Nanobody mutations against a DUF721 domain-containing protein

The target is a DUF721 domain-containing protein from Burkholderiales: MASAPRRPGAPPLPSSTLAIGQALAGSEPLALLARRMRESQDRLAAITPLLPPAMRSSVRAGPIDDTGWSLLASSNAVAAKLRQMLPALEAHLRTRGWDGPPLRVKLLGPG

The starting binder is a nanobody, numbered sequentially like the target and not by an antibody scheme: QVQLQESGGGLVQPGGSLRLSCAASGTDISYTTTGWYRQAPGKERELVASIRGSGKTKYAESVEGRFTISRDNVKNTLYLQMNSLKPEDTAMYYCRDTAYDSWGQGTQVTVSS

Backbone model:
Amino acid sequence: MASAPRRPGAPPLPSSTLAIGQALAGSEPLALLARRMRESQDRLAAITPLLPPAMRSSVRAGPIDDTGWSLLASSNAVAAKLRQMLPALEAHLRTRGWDGPPLRVKLLGPG
Amino acid sequence: QVQLQESGGGLVQPGGSLRLSCAASGTDISYTTTGWYRQAPGKERELVASIRGSGKTKYAESVEGRFTISRDNVKNTLYLQMNSLKPEDTAMYYCRDTAYDSWGQGTQVTVSS
């Protein structure tokens, strides 16, 4: 069983057979999420040299799935500039050996 | 960090078959260009087959029709099915992820009569 510490007030840990299954099931969705997040960050790193230096801190890596990869812009002005750049960014990714999904620009929420 | 681990090489007679595997971690090969390269003694490393994230494949002329590249996106594993093997296919075979410019350590394929 994966050894999770038990704290007062927590539900009782089921017997040893269930604890192993719960640990494995819990780790697969988190592992996929972590892999997708790392991929998103690595793609951002690949395109960062194409971004104006002043803009680089205003762009963050967003979610990636089969339908799209999102870049998160800190303002409407940054988002507009990124949208103008999308064809060049996608071409650069392809040249570097990255294929789809399509690139999207989303506004990073306040805060 | 990207890691690529090849397996499935070995000694085989001419006309035989082998299936190479490359288990990848730290990359999602459904979105990167990956491929197989080979290097025979005294020769430069050459592309054997590649597959893009989109699924589009490319083969060296010398292996087309005999080798098939494929992948399992759930296992994050790249394959090379090698049929009708010839002595000139003898080489160290390497897996590469082009997006990360990462290479495996290689697996030896030896075709001898």
């Amino acid at each position: 069983m994966a050894s999770a510490p038990r704290r007062p007030g927590a539900p009782p840990l089921p017997s040893s057979t269930l604890a192993i299954g719960q640990a494995l099931a819990g780790s697969e969705p988190l592992a996929l999420l972590a892999r997708r997040m790392r991929e998103s960050q690595d793609r951002l790193a690949a395109i960062t040299p194409l971004l104006p230096p002043a803009m680089r801190s205003s762009v963050r890596a967003g979610p990636i799935d089969d339908t799209g990869w999102s870049l998160l812009a800190s303002s409407n002005a940054v988002a507009a500039k990124l949208r103008q750049m999308l064809p060049a960014l996608e071409a650069h990714l392809r040249t570097r050996g990255w294929d789809g999904p399509p690139l999207r620009v989303k506004l990073l929420g306040p805060g | 960090q990207v890691q690529l681990q090849e397996s499935g090489g070995g000694l085989v007679q001419p006309g035989g078959s082998l299936r190479l595997s490359c288990a990848a971690s730290g990359t999602d090969i459904s979105y990167t260009t990956t491929g197989w390269y080979r290097q025979a003694p005294g020769k430069e490393r050459e592309l054997v087959a590649s597959i893009r994230g989109s699924g589009k494949t490319k083969y060296a002329e010398s292996v087309e029709g005999r080798f098939t590249i494929s992948r399992d996106n759930v296992k994050n594993t790249l394959y090379l099915q090698m049929n009708s093997l010839k002595p000139e296919d003898t080489a160290m075979y390497y897996c590469r992820d082009t997006a990360y410019d990462s290479w495996g350590q290689g697996t030896q394929v030896t075709v001898s009569s």

All the structures and binding outcomes here are computational predictions, and none comes from an experiment.

What does D28E do in the binder's first binding loop, CDR1? The design ranks about the same, so the starting sequence remains the incumbent, the best design so far. D28 forms a salt bridge with target R36 while sitting near the like charge of target E39. The longer glutamate keeps the bridge, rests against R36 and escapes that close approach, with no net benefit. Either acid seems to suit this spot.

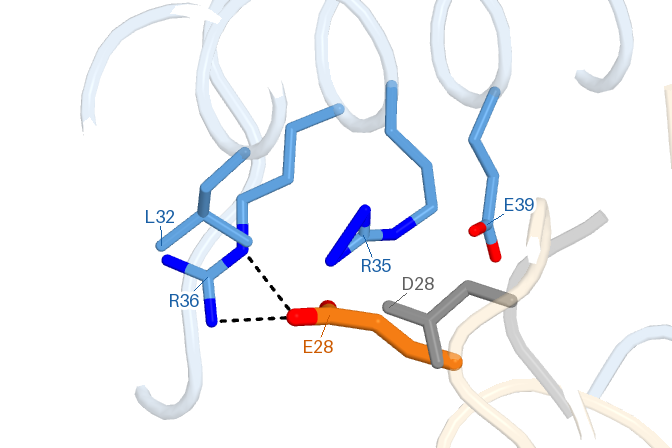
D28E near target R35, R36 and E39, with the old side chain in gray, the new one in orange and target residues in blue. Each close-up shows one of several predicted models, with close polar atoms joined by dashes; a bond that most other predictions lack is treated as absent in the text.

How does T98W fare in the binder's CDR3 loop? It ranks worse. The threonine only grazes target R96 and G97, and with tryptophan the model cannot place the binder reliably. A lightly used position may look like spare room, but this one may not hold a large, rigid ring.

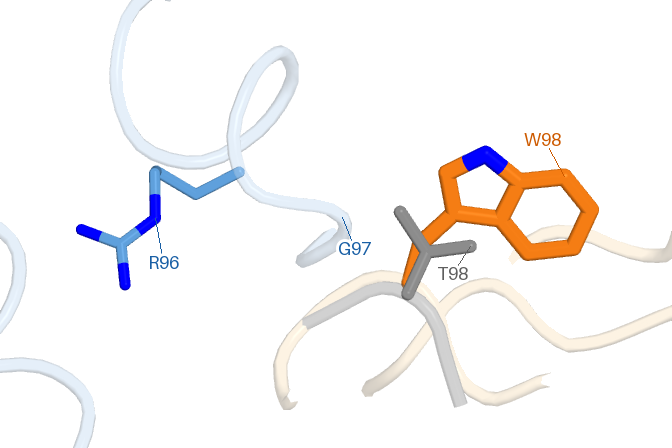
T98W beside target R96 and G97.

What about Y100W, further along CDR3? This is expected to be a much weaker binder. The tyrosine hydrogen bonds to target D42 and lies against both D42 and target W98, while the mutant has no dependable binding geometry. Tryptophan is also aromatic and can donate a hydrogen bond, but its greater width and differently placed donor probably keep it from doing both jobs.

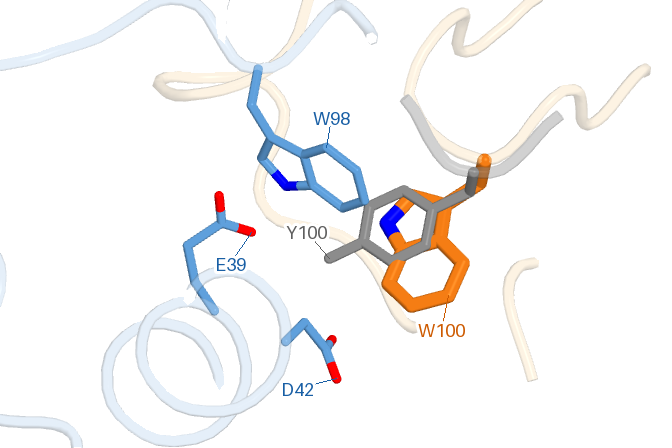
Y100W with target E39, D42 and W98.

What happens with D28P in CDR1? The modelled interaction gets weaker, and no trustworthy pose emerges. Proline removes the charge that pairs with target R36 and also restricts the loop's backbone. Either effect could explain why it differs from glutamate, which keeps both charge and flexibility.

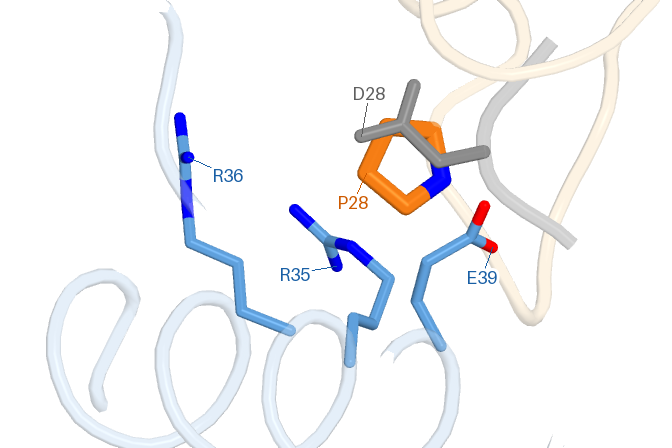
D28P near target R35, R36 and E39.

Where does T32G, also in CDR1, leave the design? It ranks below the incumbent. T32 leans on target W98, and glycine has no side chain to offer that ring. The binder's placement becomes uncertain, plausibly because of the lost packing or a looser loop.

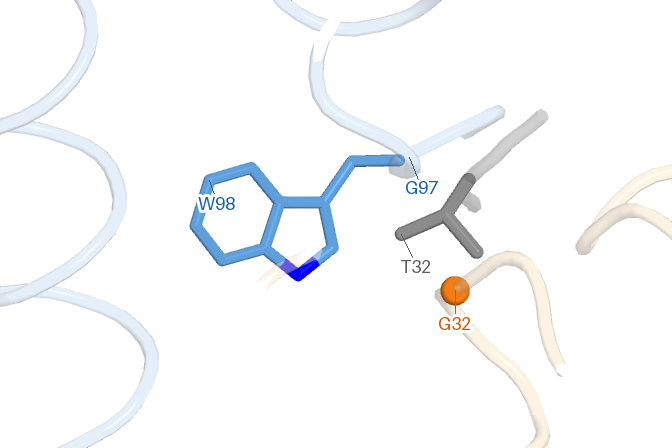
T32G next to target G97 and W98.

And what of T32H at the same position? The modelled interaction gets much stronger, and this design becomes the incumbent. Where threonine only touches target W98, histidine packs against and hydrogen bonds to both W98 and target E39. Its flat ring carries polar nitrogens, which likely suits a site with an aromatic residue beside an acid. Elsewhere, binder T98 settles against target G97 and binder D28 is no longer so close to E39, though binder Y31 loses a hydrogen bond to the backbone of target D65.

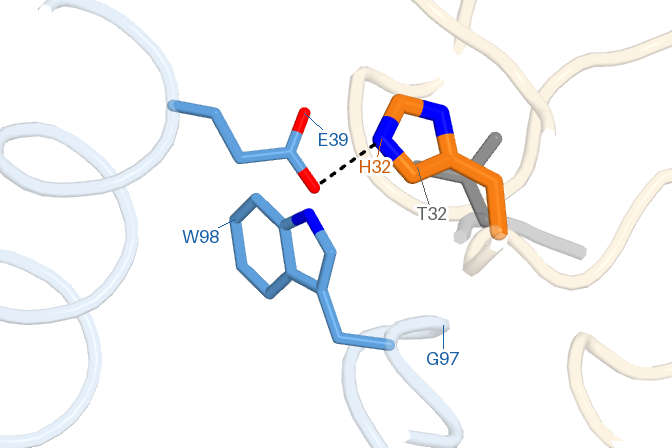
T32H with target E39, G97 and W98.

What comes of D28V + G53R, in CDR1 and CDR2 respectively? The pair is inferior by the score. In the incumbent, D28 just brushes target E39 and G53 just brushes target D99. The new valine rests on target R35. The arginine makes a salt bridge with target D66 and lies over target D99 and P101, but comes close to the positive charge of target R43. Meanwhile binder Y31 loses its hydrogen bonds to D66 and D99. The new bridge may cost more than it brings, although the blame cannot be divided between the mutations.

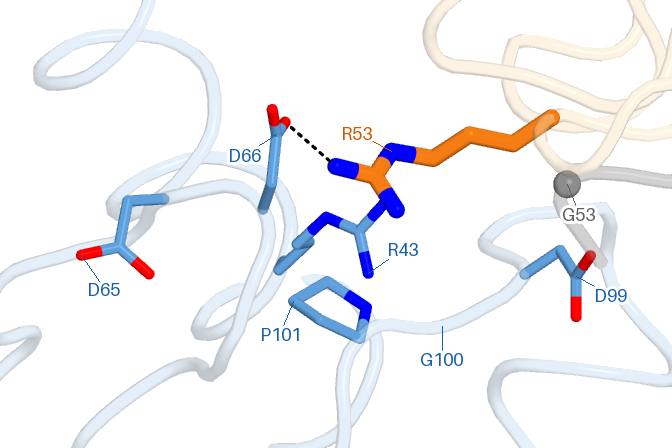
G53R among target R43, D65, D66, D99, G100 and P101.

Does Y31N in CDR1 make a difference? It is predicted to be tolerated, with essentially no change in rank, and the incumbent stays. Asparagine gives up the tyrosine's hydrogen bonds to target D66, yet keeps the backbone-to-backbone bond with target D99 and the packing on target G100 and P101. The reach to D66 therefore appears dispensable.

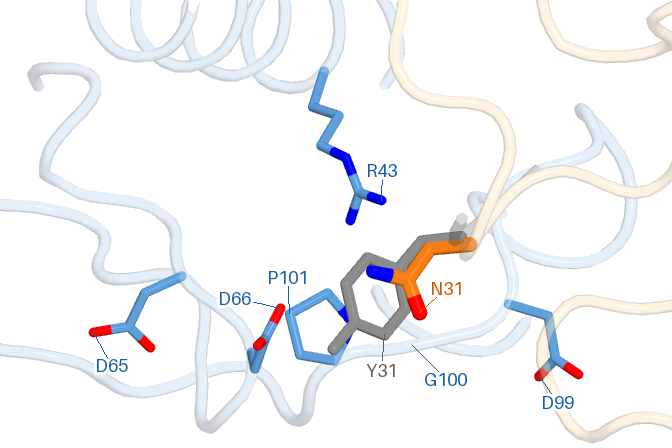
Y31N with target R43, D66, D99, G100 and P101.

How do H32G + R52T perform together? They are predicted to be severely damaging, and the model finds no convincing complex. Glycine removes the ring that engages target E39 and W98. In CDR2, threonine replaces an arginine that forms a salt bridge with target D99, albeit near the like charge of target R94. Glycine has already done poorly at binder position 32, so this round cannot tell us what R52 is worth alone.

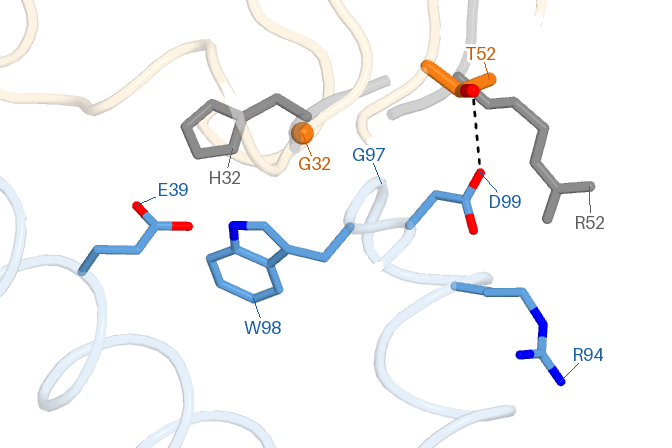
H32G + R52T with target E39, R94, G97, W98 and D99.

What is the effect of G53L in CDR2? The ranking hardly moves, and the mutation is not kept. Glycine has little contact with target D99, whereas leucine bonds to it through the backbone and covers target D99, G100 and P101. Its neighbours shift in exchange: binder S54 loses its backbone bond to D99, and binder Y31 trades some of its contacts for new ones with target R36 and E39. There is room for a side chain here, but the gains and losses seem to cancel.

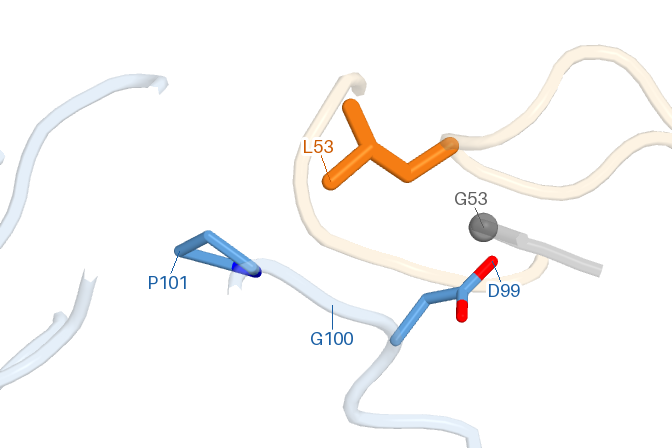
G53L beside target D99, G100 and P101.

What does A99L do in CDR3? It ranks far worse. The binder's alanine sits against target G97 and W98, and the leucine version cannot be docked with confidence. A methyl group may be about all this space holds.

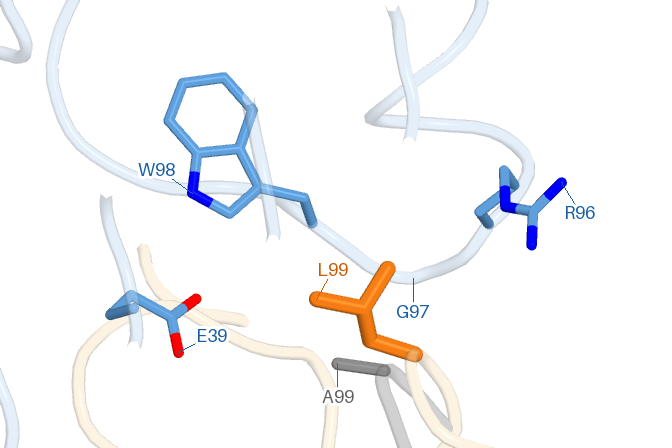
A99L near target R96, G97 and W98.

How about A99Y instead? This too is expected to bind far more weakly, with no reliable pose. An aromatic ring might in principle stack on target W98, but tyrosine is much larger than the alanine tucked against that residue and target G97. Crowding would account for both this result and the leucine one.

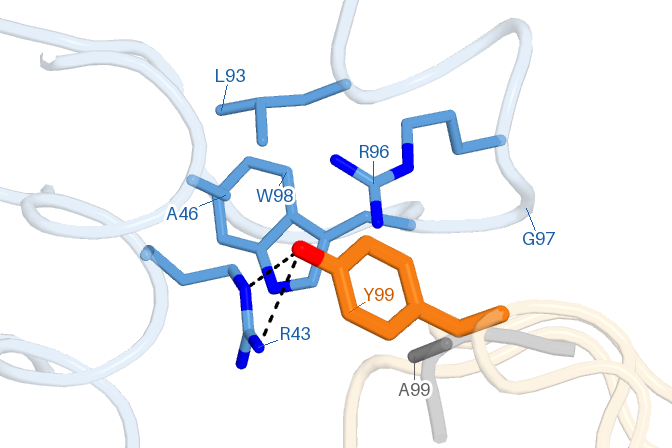
A99Y with target R43, L93, R96, G97 and W98.

What happens when the binder carries H32I? The modelled interaction weakens sharply, and the binder's position is left unresolved. Isoleucine offers a greasy surface to target W98, but cannot reproduce histidine's hydrogen bonds to that residue and target E39. Hydrophobic bulk alone does not appear to satisfy this partly polar site.

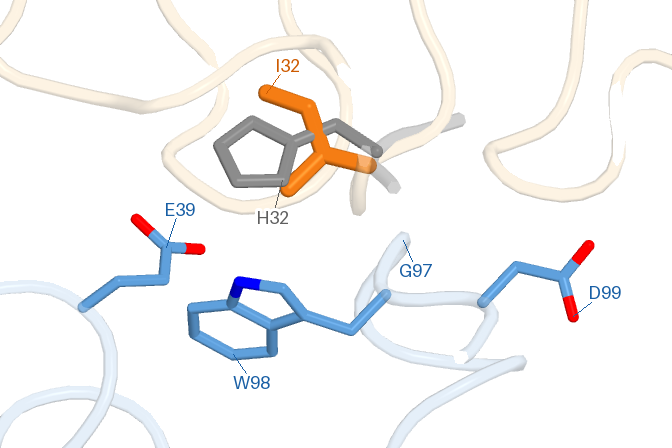
H32I next to target E39, G97 and W98.

And with H32K? The design again ranks far below the incumbent. Lysine does form a salt bridge with target E39 and touches target W98, but histidine's hydrogen bond to W98 and its packing on E39 are gone. Binder T33 also stops packing on target G97. Together with threonine, glycine and isoleucine, this suggests that the site rewards a compact polar ring, and that an opposite charge is no substitute.

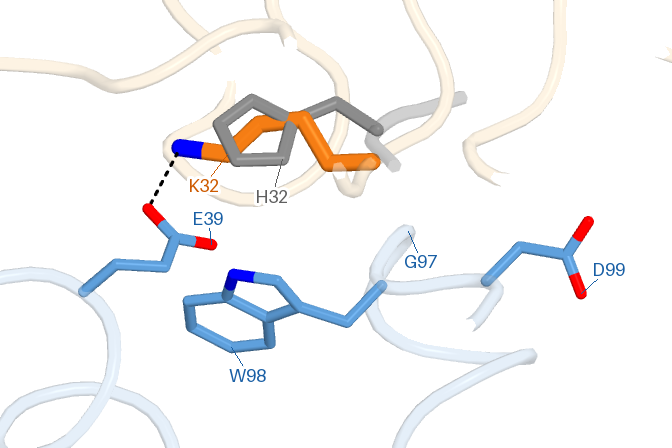
H32K with target E39, G97, W98 and D99.

How does A99I play out in CDR3? It is predicted to be highly damaging. Isoleucine still contacts target G97 and W98, as alanine does, but binder T98 comes away from G97 and binder Y100 from W98. The branched side chain seems to prop the loop off the surface, keeping its own contacts at its neighbours' expense.

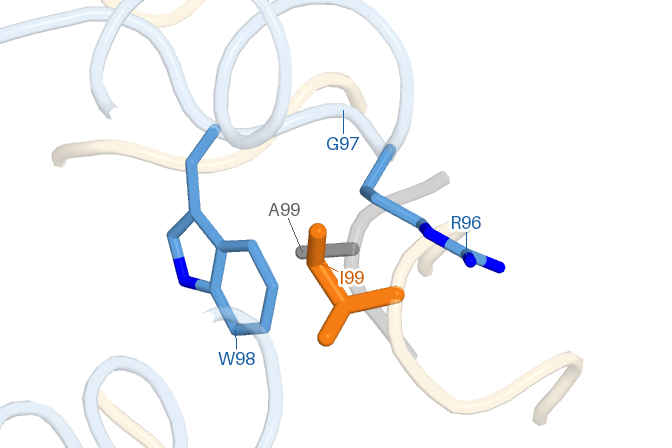
A99I against target R96, G97 and W98.

What do Y31L + S54T bring to CDR1 and CDR2? The pair is superior by the score and is carried forward in the new incumbent. Leucine drops the tyrosine's hydrogen bonds to target D66 and D99. It instead nestles against target E39, I64 and P101, with its backbone bonding to target R43. Threonine loses the serine's hydrogen bonds to D99 and barely reaches the target, while binder R52 gains packing on target R94. A better nonpolar fit at binder position 31 is a plausible explanation, but neither mutation is tested alone, so the credit belongs to the pair.

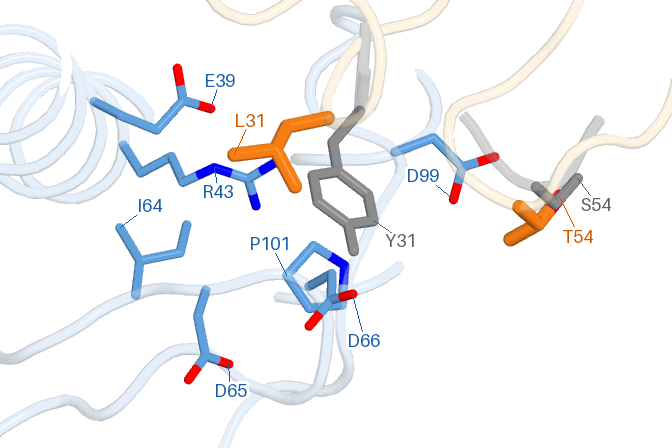
Y31L + S54T with target E39, R43, I64, D66, D99 and P101.

Where do R52Y + Y100F, in CDR2 and CDR3, take the design? The result is expected to be a far weaker binder. Tyrosine at binder position 52 still touches target D99 but cannot form arginine's salt bridge. Phenylalanine still rests on target D42 and W98 but lacks the hydroxyl that bonds to D42. The whole binder shifts, and the backbone of its N73 picks up a hydrogen bond to target R35. The polar links probably help hold the orientation, though their separate contributions are unknown.

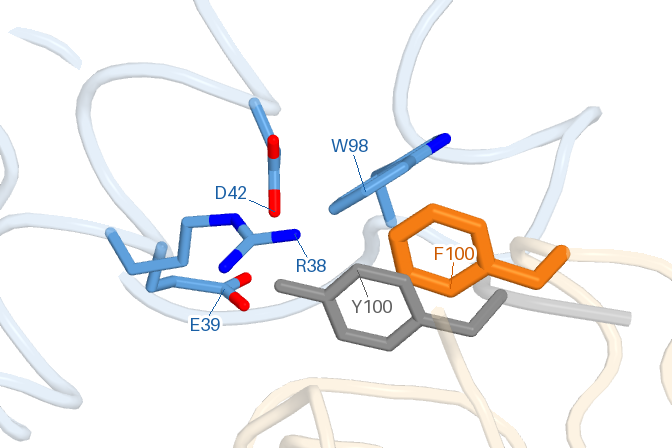
Y100F with target R38, E39, D42 and W98.

What does a charge do in CDR3, with A99E? The design ranks much worse, and the model gives no credible arrangement. Glutamate replaces a methyl group that rests on target W98, and burying a charge there would be costly despite the target's nearby arginines. Since leucine, tyrosine and isoleucine also fare badly, size is the simplest shared explanation.

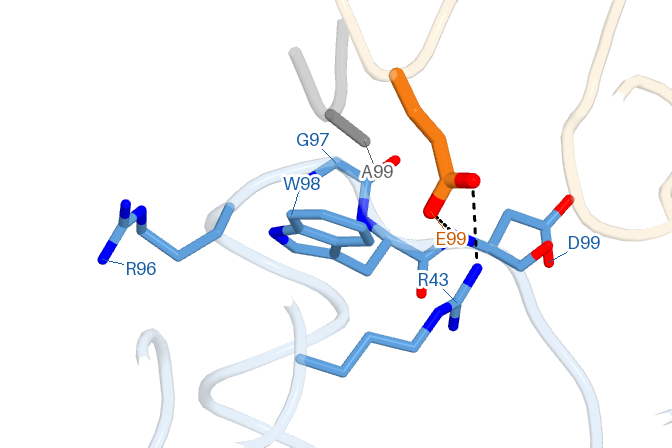
A99E near target R43, R96, G97 and W98.

What difference does T33L make in CDR1? It is predicted to be advantageous and joins the incumbent. Leucine keeps the threonine's backbone-to-backbone hydrogen bond with target G97 and its packing on that residue. Nearby, binder R52 exchanges packing on target R94 for a hydrogen bond to its backbone. Leucine may cover the glycine more snugly or help position R52, but the contacts do not clearly explain the gain.

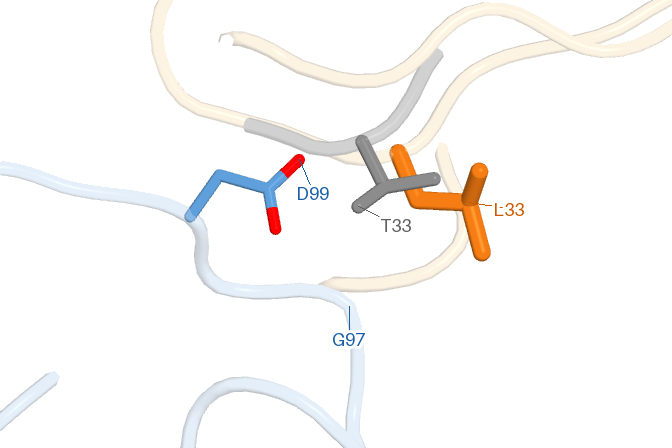
T33L beside target G97 and D99.

The best design overall carries Y31L + H32 from the T32H round, along with T33L + S54T. It ranks far better than the start, and its interface is predicted with confidence.

Its sequence is: QVQLQESGGGLVQPGGSLRLSCAASGTDISLHLTGWYRQAPGKERELVASIRGTGKTKYAESVEGRFTISRDNVKNTLYLQMNSLKPEDTAMYYCRDTAYDSWGQGTQVTVSS

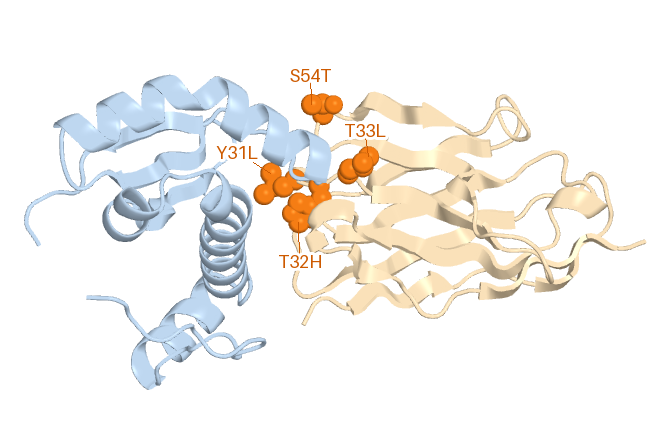
The final complex, with the target in pale blue, the binder in pale orange and the side chains that differ from the start as orange spheres.

The predictions favor a binder that grips the target's loop at G97, W98 and D99 together with the neighbouring helix at E39, D42 and R43. In CDR1, the clearest preference is for histidine at position 32, packing on target E39 and W98 and hydrogen bonding to E39. Leucine is favored at binder position 33 and, in combination with S54T, at position 31. In the final model these leucines pair their backbones with target G97 and D99 respectively. Binder position 28 accepts either acid opposite target R36.

In CDR2 and CDR3, the predictions favor keeping the binder's R52 for its salt bridge with target D99, although it is only ever replaced alongside another mutation. They also favor a small alanine at binder position 99 against target W98, and tyrosine at binder position 100 to touch that ring while bonding to target D42. The changes to avoid are proline at binder position 28, glycine, isoleucine or lysine at 32, tryptophan at 98 or 100, and any of the larger side chains tried at 99. On this surface, added bulk or a new salt bridge appears to be of little use when it disturbs the contacts around it.